The target is an ArsR family transcriptional regulator from Burkholderiaceae.

Target sequence: MNPNDRSPDRLDAIFSALADPTRRSILGRLRDGSLTVGELAAPYDVSLNAISKHVKTLEKAGLIRREIRGREHTCQLDAANLEEVQRWLDHYTAFWSERLDALDRHLAARRKQKPPRS

Starting binder sequence: SKDADEILKYIEKDAKEAPGIPKLFVRLLAEVVRKNKNKSAEEIAKELRKFPEKELIEMLDDVKKIVNEANQ

Co-folded model of the target and the binder:
């Protein structure tokens, strides 16, 4: 698996979009089909404008698509991109644990090189 | 503080050498270090492990549910 198929700015956008539990809840609601922005806003006690900002963030990350039919804006999952993001997250989670183990080893090696009295 | 500074430099160097690490994530790790600057290096490393592991696991679990249930 090659996690570098996307630019660093794209990966930042994906992580930023997924870090917010409200945006993950929005994605979950779109599993069963498309919803309008108004329908997405109904269960959250926030303005339509606030939900529209979440939708724009998800769209920029490529996690949803928006379609305009007349005056209606509908949102739907980009299922293929979500499957790719899932595989990338699986890979990155294992990799990250290894990087933290490397930090622990670095700190242990530093301690042996620097006597504690300093 | 000296331990915190050294850990910050290590995180920044490690991020440059391991392509694909999101810049947002590196910034979030740096904030954990700064909030714990008065603690020992070992205590800071423990806090760093709590944050990235928790955040990544929550994201992964939610994404897996979305993908798997959409395929049913």

All structures and binding outcomes here come from computer prediction, not from measurement.

The first mutant changes I to N at position 66, in helix 3 of the binder, where the isoleucine rests against the target's L27, G28 and L77. Predicted binding is weaker than for the starting design, which remains the running best. The mutant cannot be placed on the target with confidence, so its contacts are unknown. A polar amide is probably a poor substitute for a branched hydrocarbon on this leucine-lined surface.

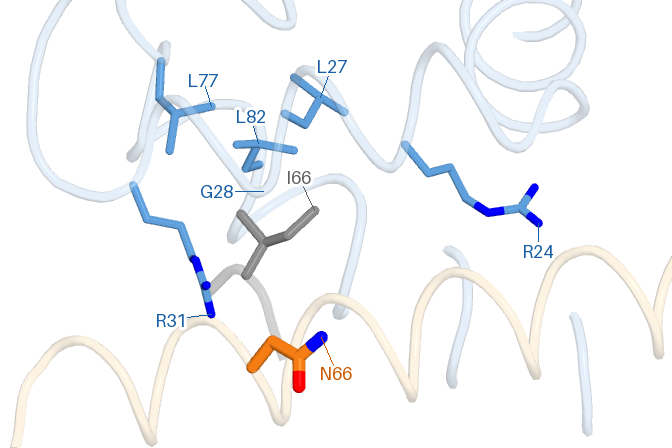
I to N at position 66, overlaid on the earlier design's pose near target L27, G28 and L77, with the old side chain gray, the new one orange and target residues blue. Throughout, dashed lines are the polar contacts of just the one model drawn; the discussion ignores those that don't recur across predictions.

The next edit is L to H at position 60, also in helix 3, where the leucine lies against the target's L89 and D90. This mutant outperforms the starting design in silico and becomes the running best. H60 keeps both contacts and adds a hydrogen bond to D90, while the binder's K64 loses its salt bridge to that aspartate. Histidine likely suits this mixed site because its ring can both cover a leucine and give a carboxylate a polar partner.

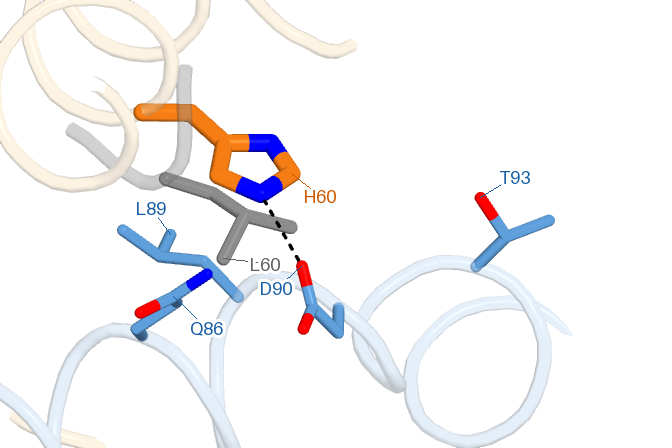
L to H at position 60, with target Q86, L89, D90 and T93.

With H60 in place, consider L to W at position 56, a helix 3 residue that only grazes the target's Y92. Predicted affinity is about the same, and the leucine stays. The tryptophan reaches target F15, L89 and Y92 and hydrogen bonds to T93, but the binder's M59 loses contact with L89 and its I66 with L77. Gains at one position may be offset by losses at others.

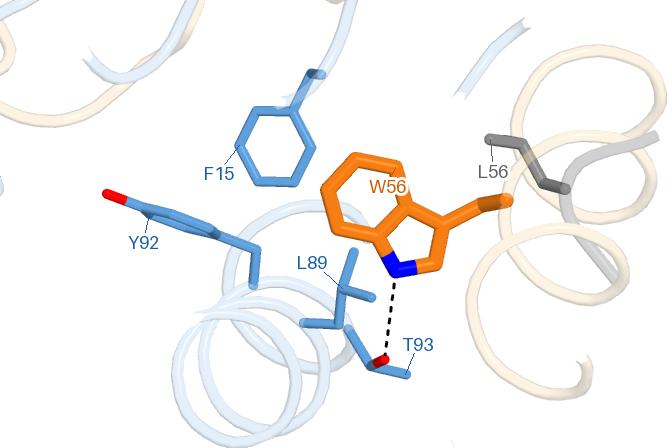
L to W at position 56, with target F15, L89, Y92 and T93.

In helix 1, the binder's D3 forms a salt bridge with the target's R110, and the edit is D to K at position 3. The mutant ranks level with the running best and is set aside. K3 makes no lasting contact with the target. That the charge can be reversed without clear cost suggests that this salt bridge contributes little.

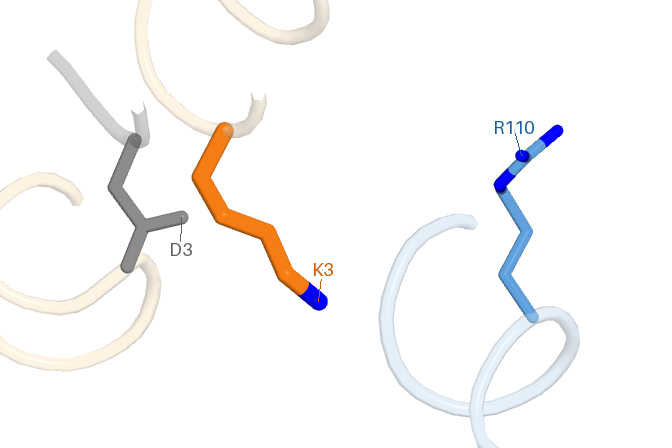
D to K at position 3, with target R110.

The same aspartate, still paired with target R110, now undergoes D to L at position 3. This edit is predicted to diminish binding, so D3 is retained. The leucine only brushes target L107, and amid other shifts the binder's F25 loses contact with target W88. The missing salt bridge cannot be the whole explanation, since lysine lacks it too. This exposed position near the start of the helix may simply prefer a polar side chain.

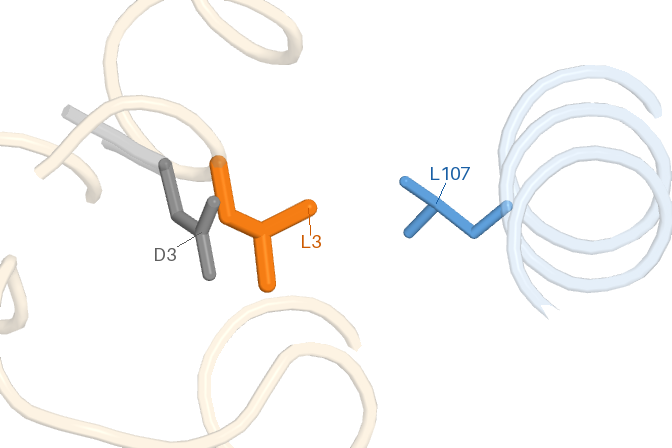
D to L at position 3 near target L107, with the old binder overlaid on the new pose.

Back in helix 3, the edit A to S at position 41 alters a small residue that sits against the target's L107. Predicted binding is essentially unchanged, and the alanine stays. S41 holds the same contact, although the salt bridge from binder D3 to target R110 disappears. Serine is presumably close enough to alanine in size to fit the same space.

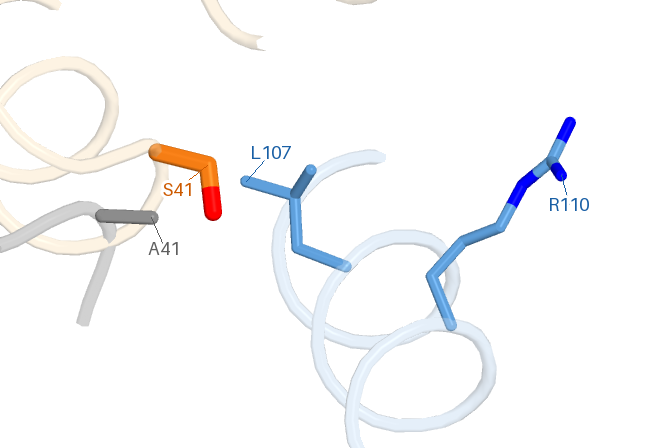
A to S at position 41, with target L107 and R110.

Near the end of helix 3, the binder's A70 lightly touches the target's R31 and L77. The mutant with A to V at position 70 ranks alongside the running best and is not adopted. Valine makes only glancing contact with target L77 and A79, while the binder's I66 loses L77. The added bulk seems to bury little new surface.

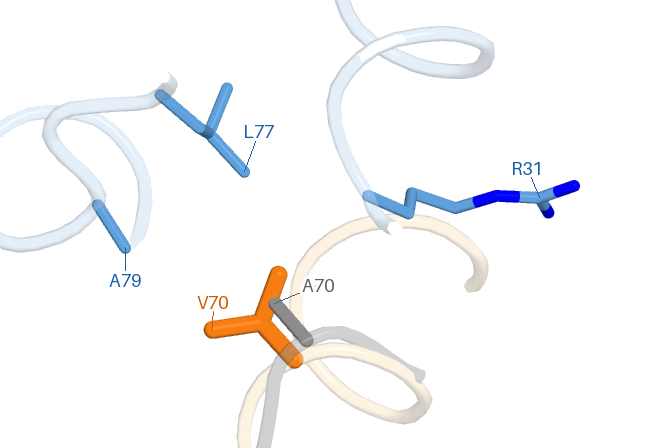
A to V at position 70, with target R31, L77 and A79.

Now take M to G at position 59. This methionine, in the middle of helix 3, nestles among the target's F15, L18, A19, R24 and L89. Predicted binding is far weaker, and M59 is kept. No reliable bound arrangement emerges for the mutant. Removing the side chain probably leaves a largely hydrophobic pocket empty, and glycine's flexibility may also destabilize the helix. This mutant cannot separate the two effects.

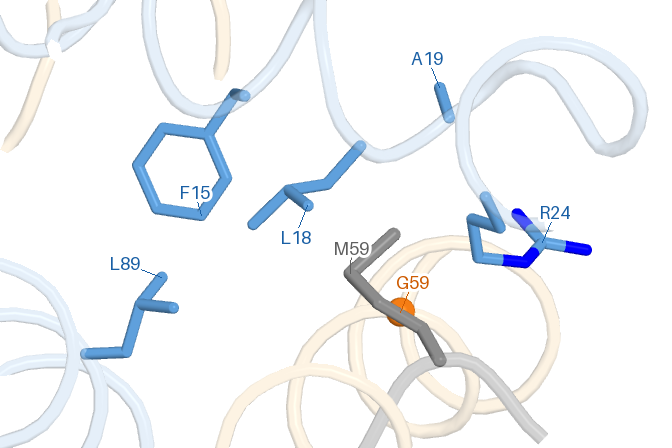
M to G at position 59, with target F15, L18, A19, R24 and L89.

The edit P to Y at position 52 replaces a helix 3 proline that has only marginal contact with the target's Y92. The mutant ranks far higher and takes over as the running best, carrying both Y52 and H60. The tyrosine lies against target T93, W96, S97 and L100 and hydrogen bonds to the backbone of T93. Elsewhere, the binder's D14, A18 and P22 pick up contacts with target R99, F95 and Y92, respectively, though some other contacts lapse.

The likely explanation is that a large ring covers surface that proline cannot reach, with the hydroxyl adding a polar anchor. Proline also lacks the backbone NH used in helical hydrogen bonding, so its removal may help in itself.

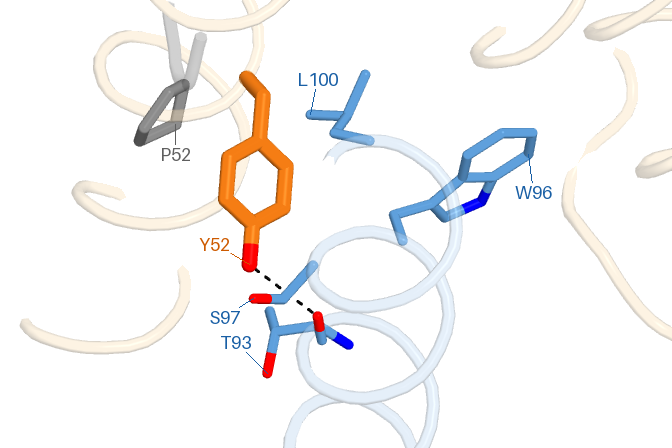
P to Y at position 52 with target T93, W96, S97 and L100, the old binder overlaid on the new pose.

The next mutant combines two helix 3 edits, E to L at position 42 and K to R at position 64. The binder's E42 forms a salt bridge with target R111, and its K64 leans on target Q86. Together the edits leave predicted affinity about where it is, and neither is carried forward. L42 trades the salt bridge for packing against target L107 and R111, while R64 only skims Q86 and D90. Both edits could be neutral, or their effects could cancel.

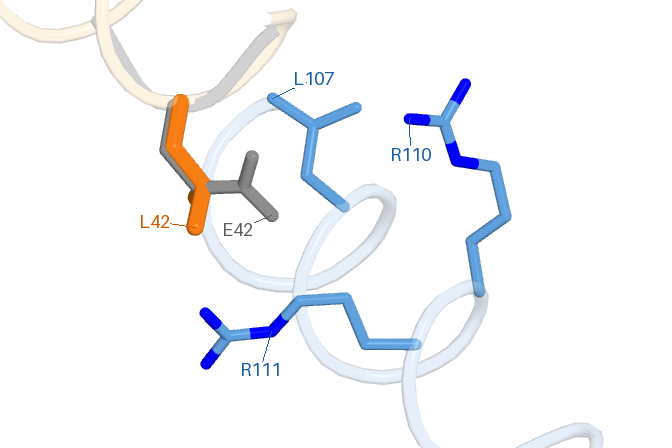
E to L at position 42, with target L107, R110 and R111.

The binder's R49, in helix 3, forms salt bridges with the target's D101 and D104, lies along L100 and hydrogen bonds to its backbone. With R to I at position 49, the design underperforms the running best in silico, so the arginine remains. Isoleucine scarcely reaches L100 and loses those polar interactions, although binder Y52 gains a hydrogen bond to target S97. The acidic patch appears to call for a long, positively charged side chain.

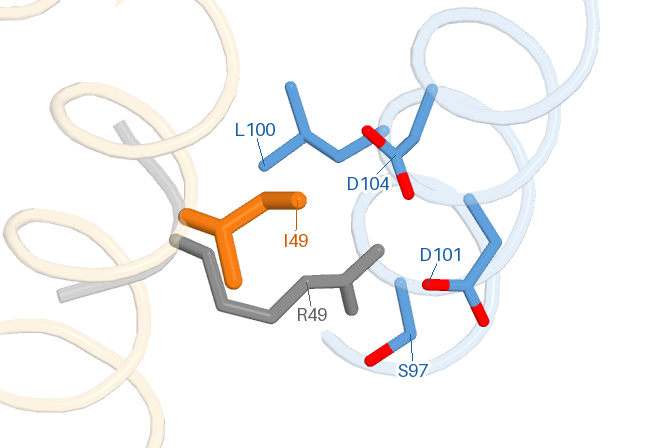
R to I at position 49, with target S97, L100, D101 and D104.

The edit L to F at position 56 revisits a binder leucine that now packs against the target's Y92 and T93. The ranking hardly moves, and L56 stays. Phenylalanine keeps those contacts and adds target F15 and L89, but the binder's M59 again loses L89. As with tryptophan, the larger ring seems to take over surface that a neighbor already covers.

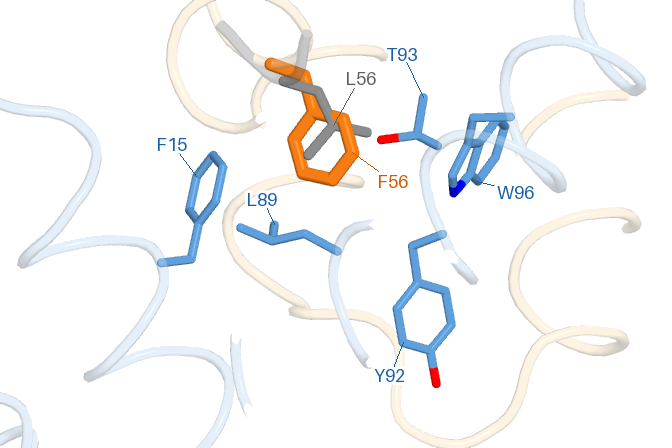
L to F at position 56, with target F15, L89, Y92, T93 and W96.

Next comes A to R at position 41, where the binder's alanine still touches target L107. Predicted affinity is lower, and the edit is dropped. R41 keeps the L107 contact but brings its positive charge close to the target's R110. Since small, neutral serine is tolerated here, charge repulsion is a plausible cause, perhaps together with bulk.

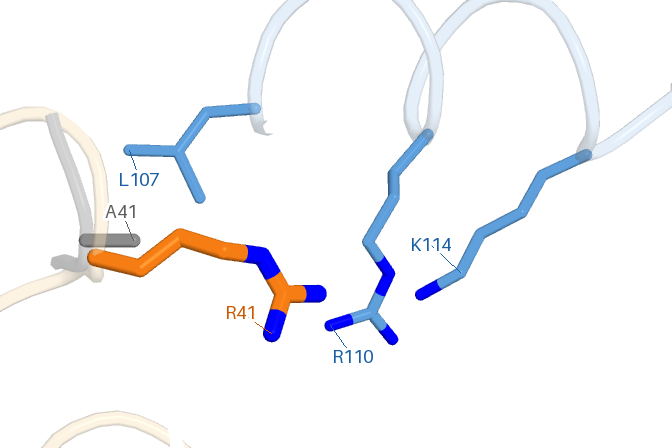
A to R at position 41, with target L107, R110 and K114.

Another mutant pairs D to S at position 14, in helix 1, with K to E at position 64, in helix 3. The binder's D14 touches target W96 and R99 and forms a salt bridge with the latter, while its K64 rests on target Q86. The pair is predicted to boost binding, and both edits join H60 and Y52 in the running best.

S14 still touches W96 and R99 without the salt bridge, and E64 still touches Q86. The binder's Y10 leaves target H106 to pack against R99 and hydrogen bond to its backbone. Serine may make room for that rearrangement, but neither edit is tested alone, so neither can take the credit.

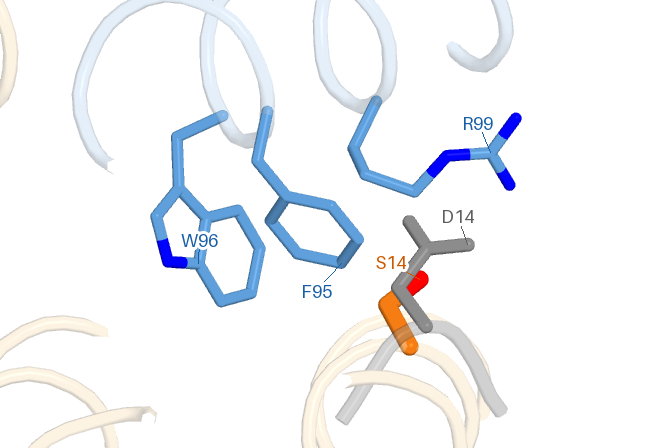
D to S at position 14, with target F95, W96 and R99.

In helix 1, E to Q at position 6 removes the charge from a binder residue that hydrogen bonds to target H106 and forms a salt bridge with R110. In silico the mutant performs much like the running best, which keeps E6. Glutamine has only a faint contact with R110, while binder S14 and E17 gain contact with target F95, and binder A45 with target L103. Either these gains compensate or, as at position 3, pairing with R110 matters little.

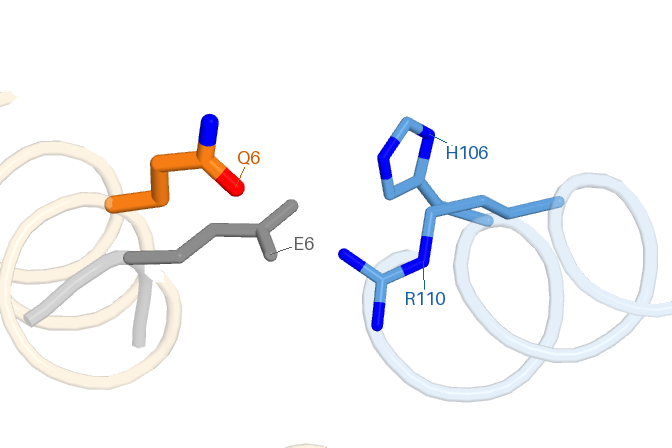
E to Q at position 6, with target H106 and R110.

The edit A to V at position 70 returns on the current running best, whose alanine still just reaches target R31 and L77. Once again predicted binding shows no clear change, and A70 remains. This time the valine settles against R31. Similar results in two backgrounds suggest that this edge position is indifferent to a little extra bulk.

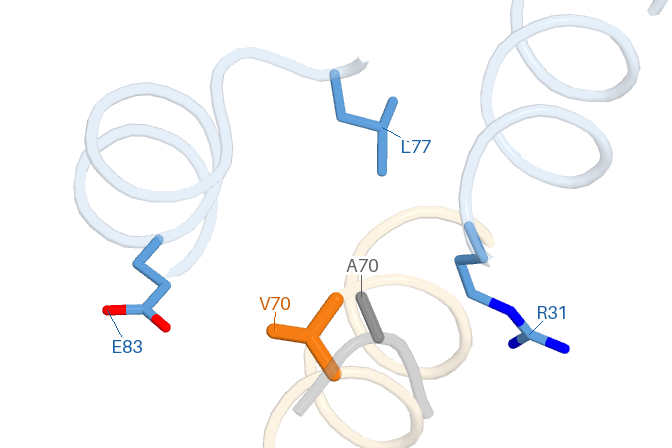
A to V at position 70, with target R31, L77 and E83.

The binder's Y10, in helix 1, packs against target R99 and L103 and hydrogen bonds to both the side chain and the backbone of R99. Changing Y to L at position 10 gives comparable predicted affinity, and the tyrosine is retained. Leucine touches target H106 instead, while binder A45 picks up L103. The hydrogen bonds to R99 thus appear dispensable, which cautions against using them to explain the gain from the edits at positions 14 and 64.

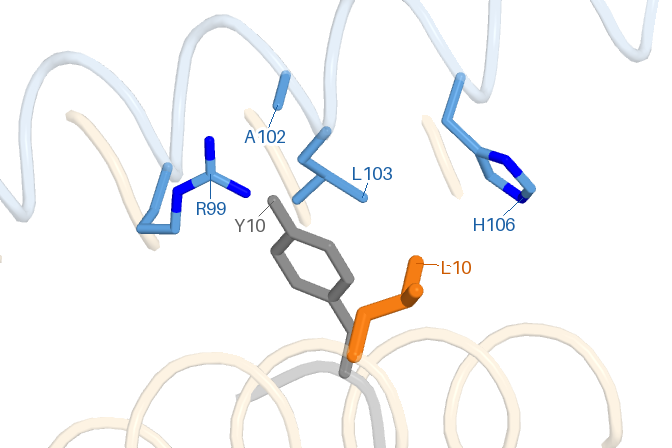
Y to L at position 10, with target R99, A102, L103 and H106.

With E to T at position 64, the edit falls on the binder glutamate that lies against target Q86. The mutant ranks neither higher nor lower, so E64 stays. Threonine hydrogen bonds to Q86, binder H60 gains a hydrogen bond to target T93, and binder I66 reaches target L82. These additions bring no evident benefit, and a negative charge does not seem necessary here.

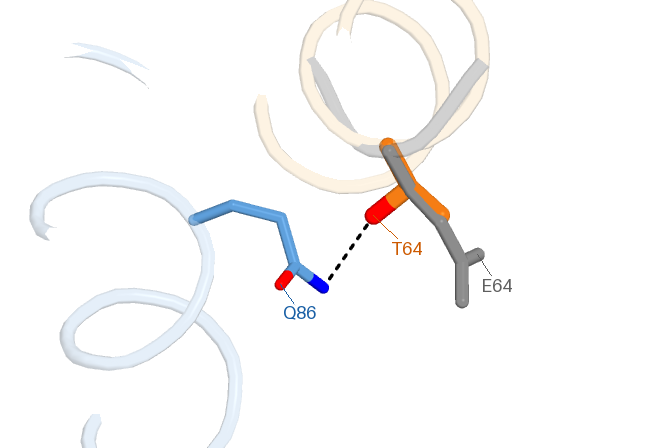
E to T at position 64, with target Q86.

The best design overall carries L to H at position 60, P to Y at position 52, D to S at position 14 and K to E at position 64. It ranks far higher than the starting design, and its interface is predicted with confidence.

Final binder sequence: SKDADEILKYIEKSAKEAPGIPKLFVRLLAEVVRKNKNKSAEEIAKELRKFYEKELIEMHDDVEKIVNEANQ

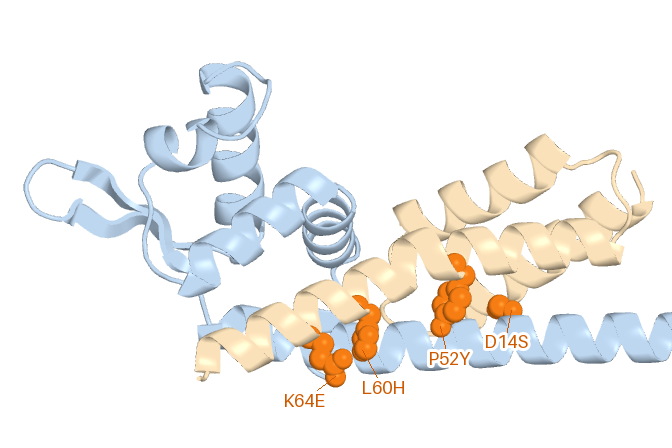
The whole final complex, with the target pale blue, the binder pale orange and the side chains that differ from the start as orange spheres.

The predictions favor a binder whose helix 3 matches the changing chemistry of the target's surface. They favor hydrophobic side chains at position 59, among target F15, L18, A19 and L89, and at position 66, against target L27 and G28. At position 52 they favor a tyrosine spanning target T93 to L100, the edit with the largest predicted gain. Near the target's acidic residues they favor polar partners, with histidine at position 60 for D90 and arginine at position 49 for D101 and D104. S14 and E64 are supported as a pair. The binder's P22, L24 and F25 also cover the target's aromatic patch around F15, W88, Y92 and W96, though their importance is untested.

The changes to avoid, on these predictions, are glycine at position 59, asparagine at 66, isoleucine at 49, leucine at 3 and arginine at 41, where a small, neutral residue suits the neighborhood of target R110. Larger side chains at positions 56 and 70 offer no clear advantage, and the individual salt bridges to target R110 appear optional.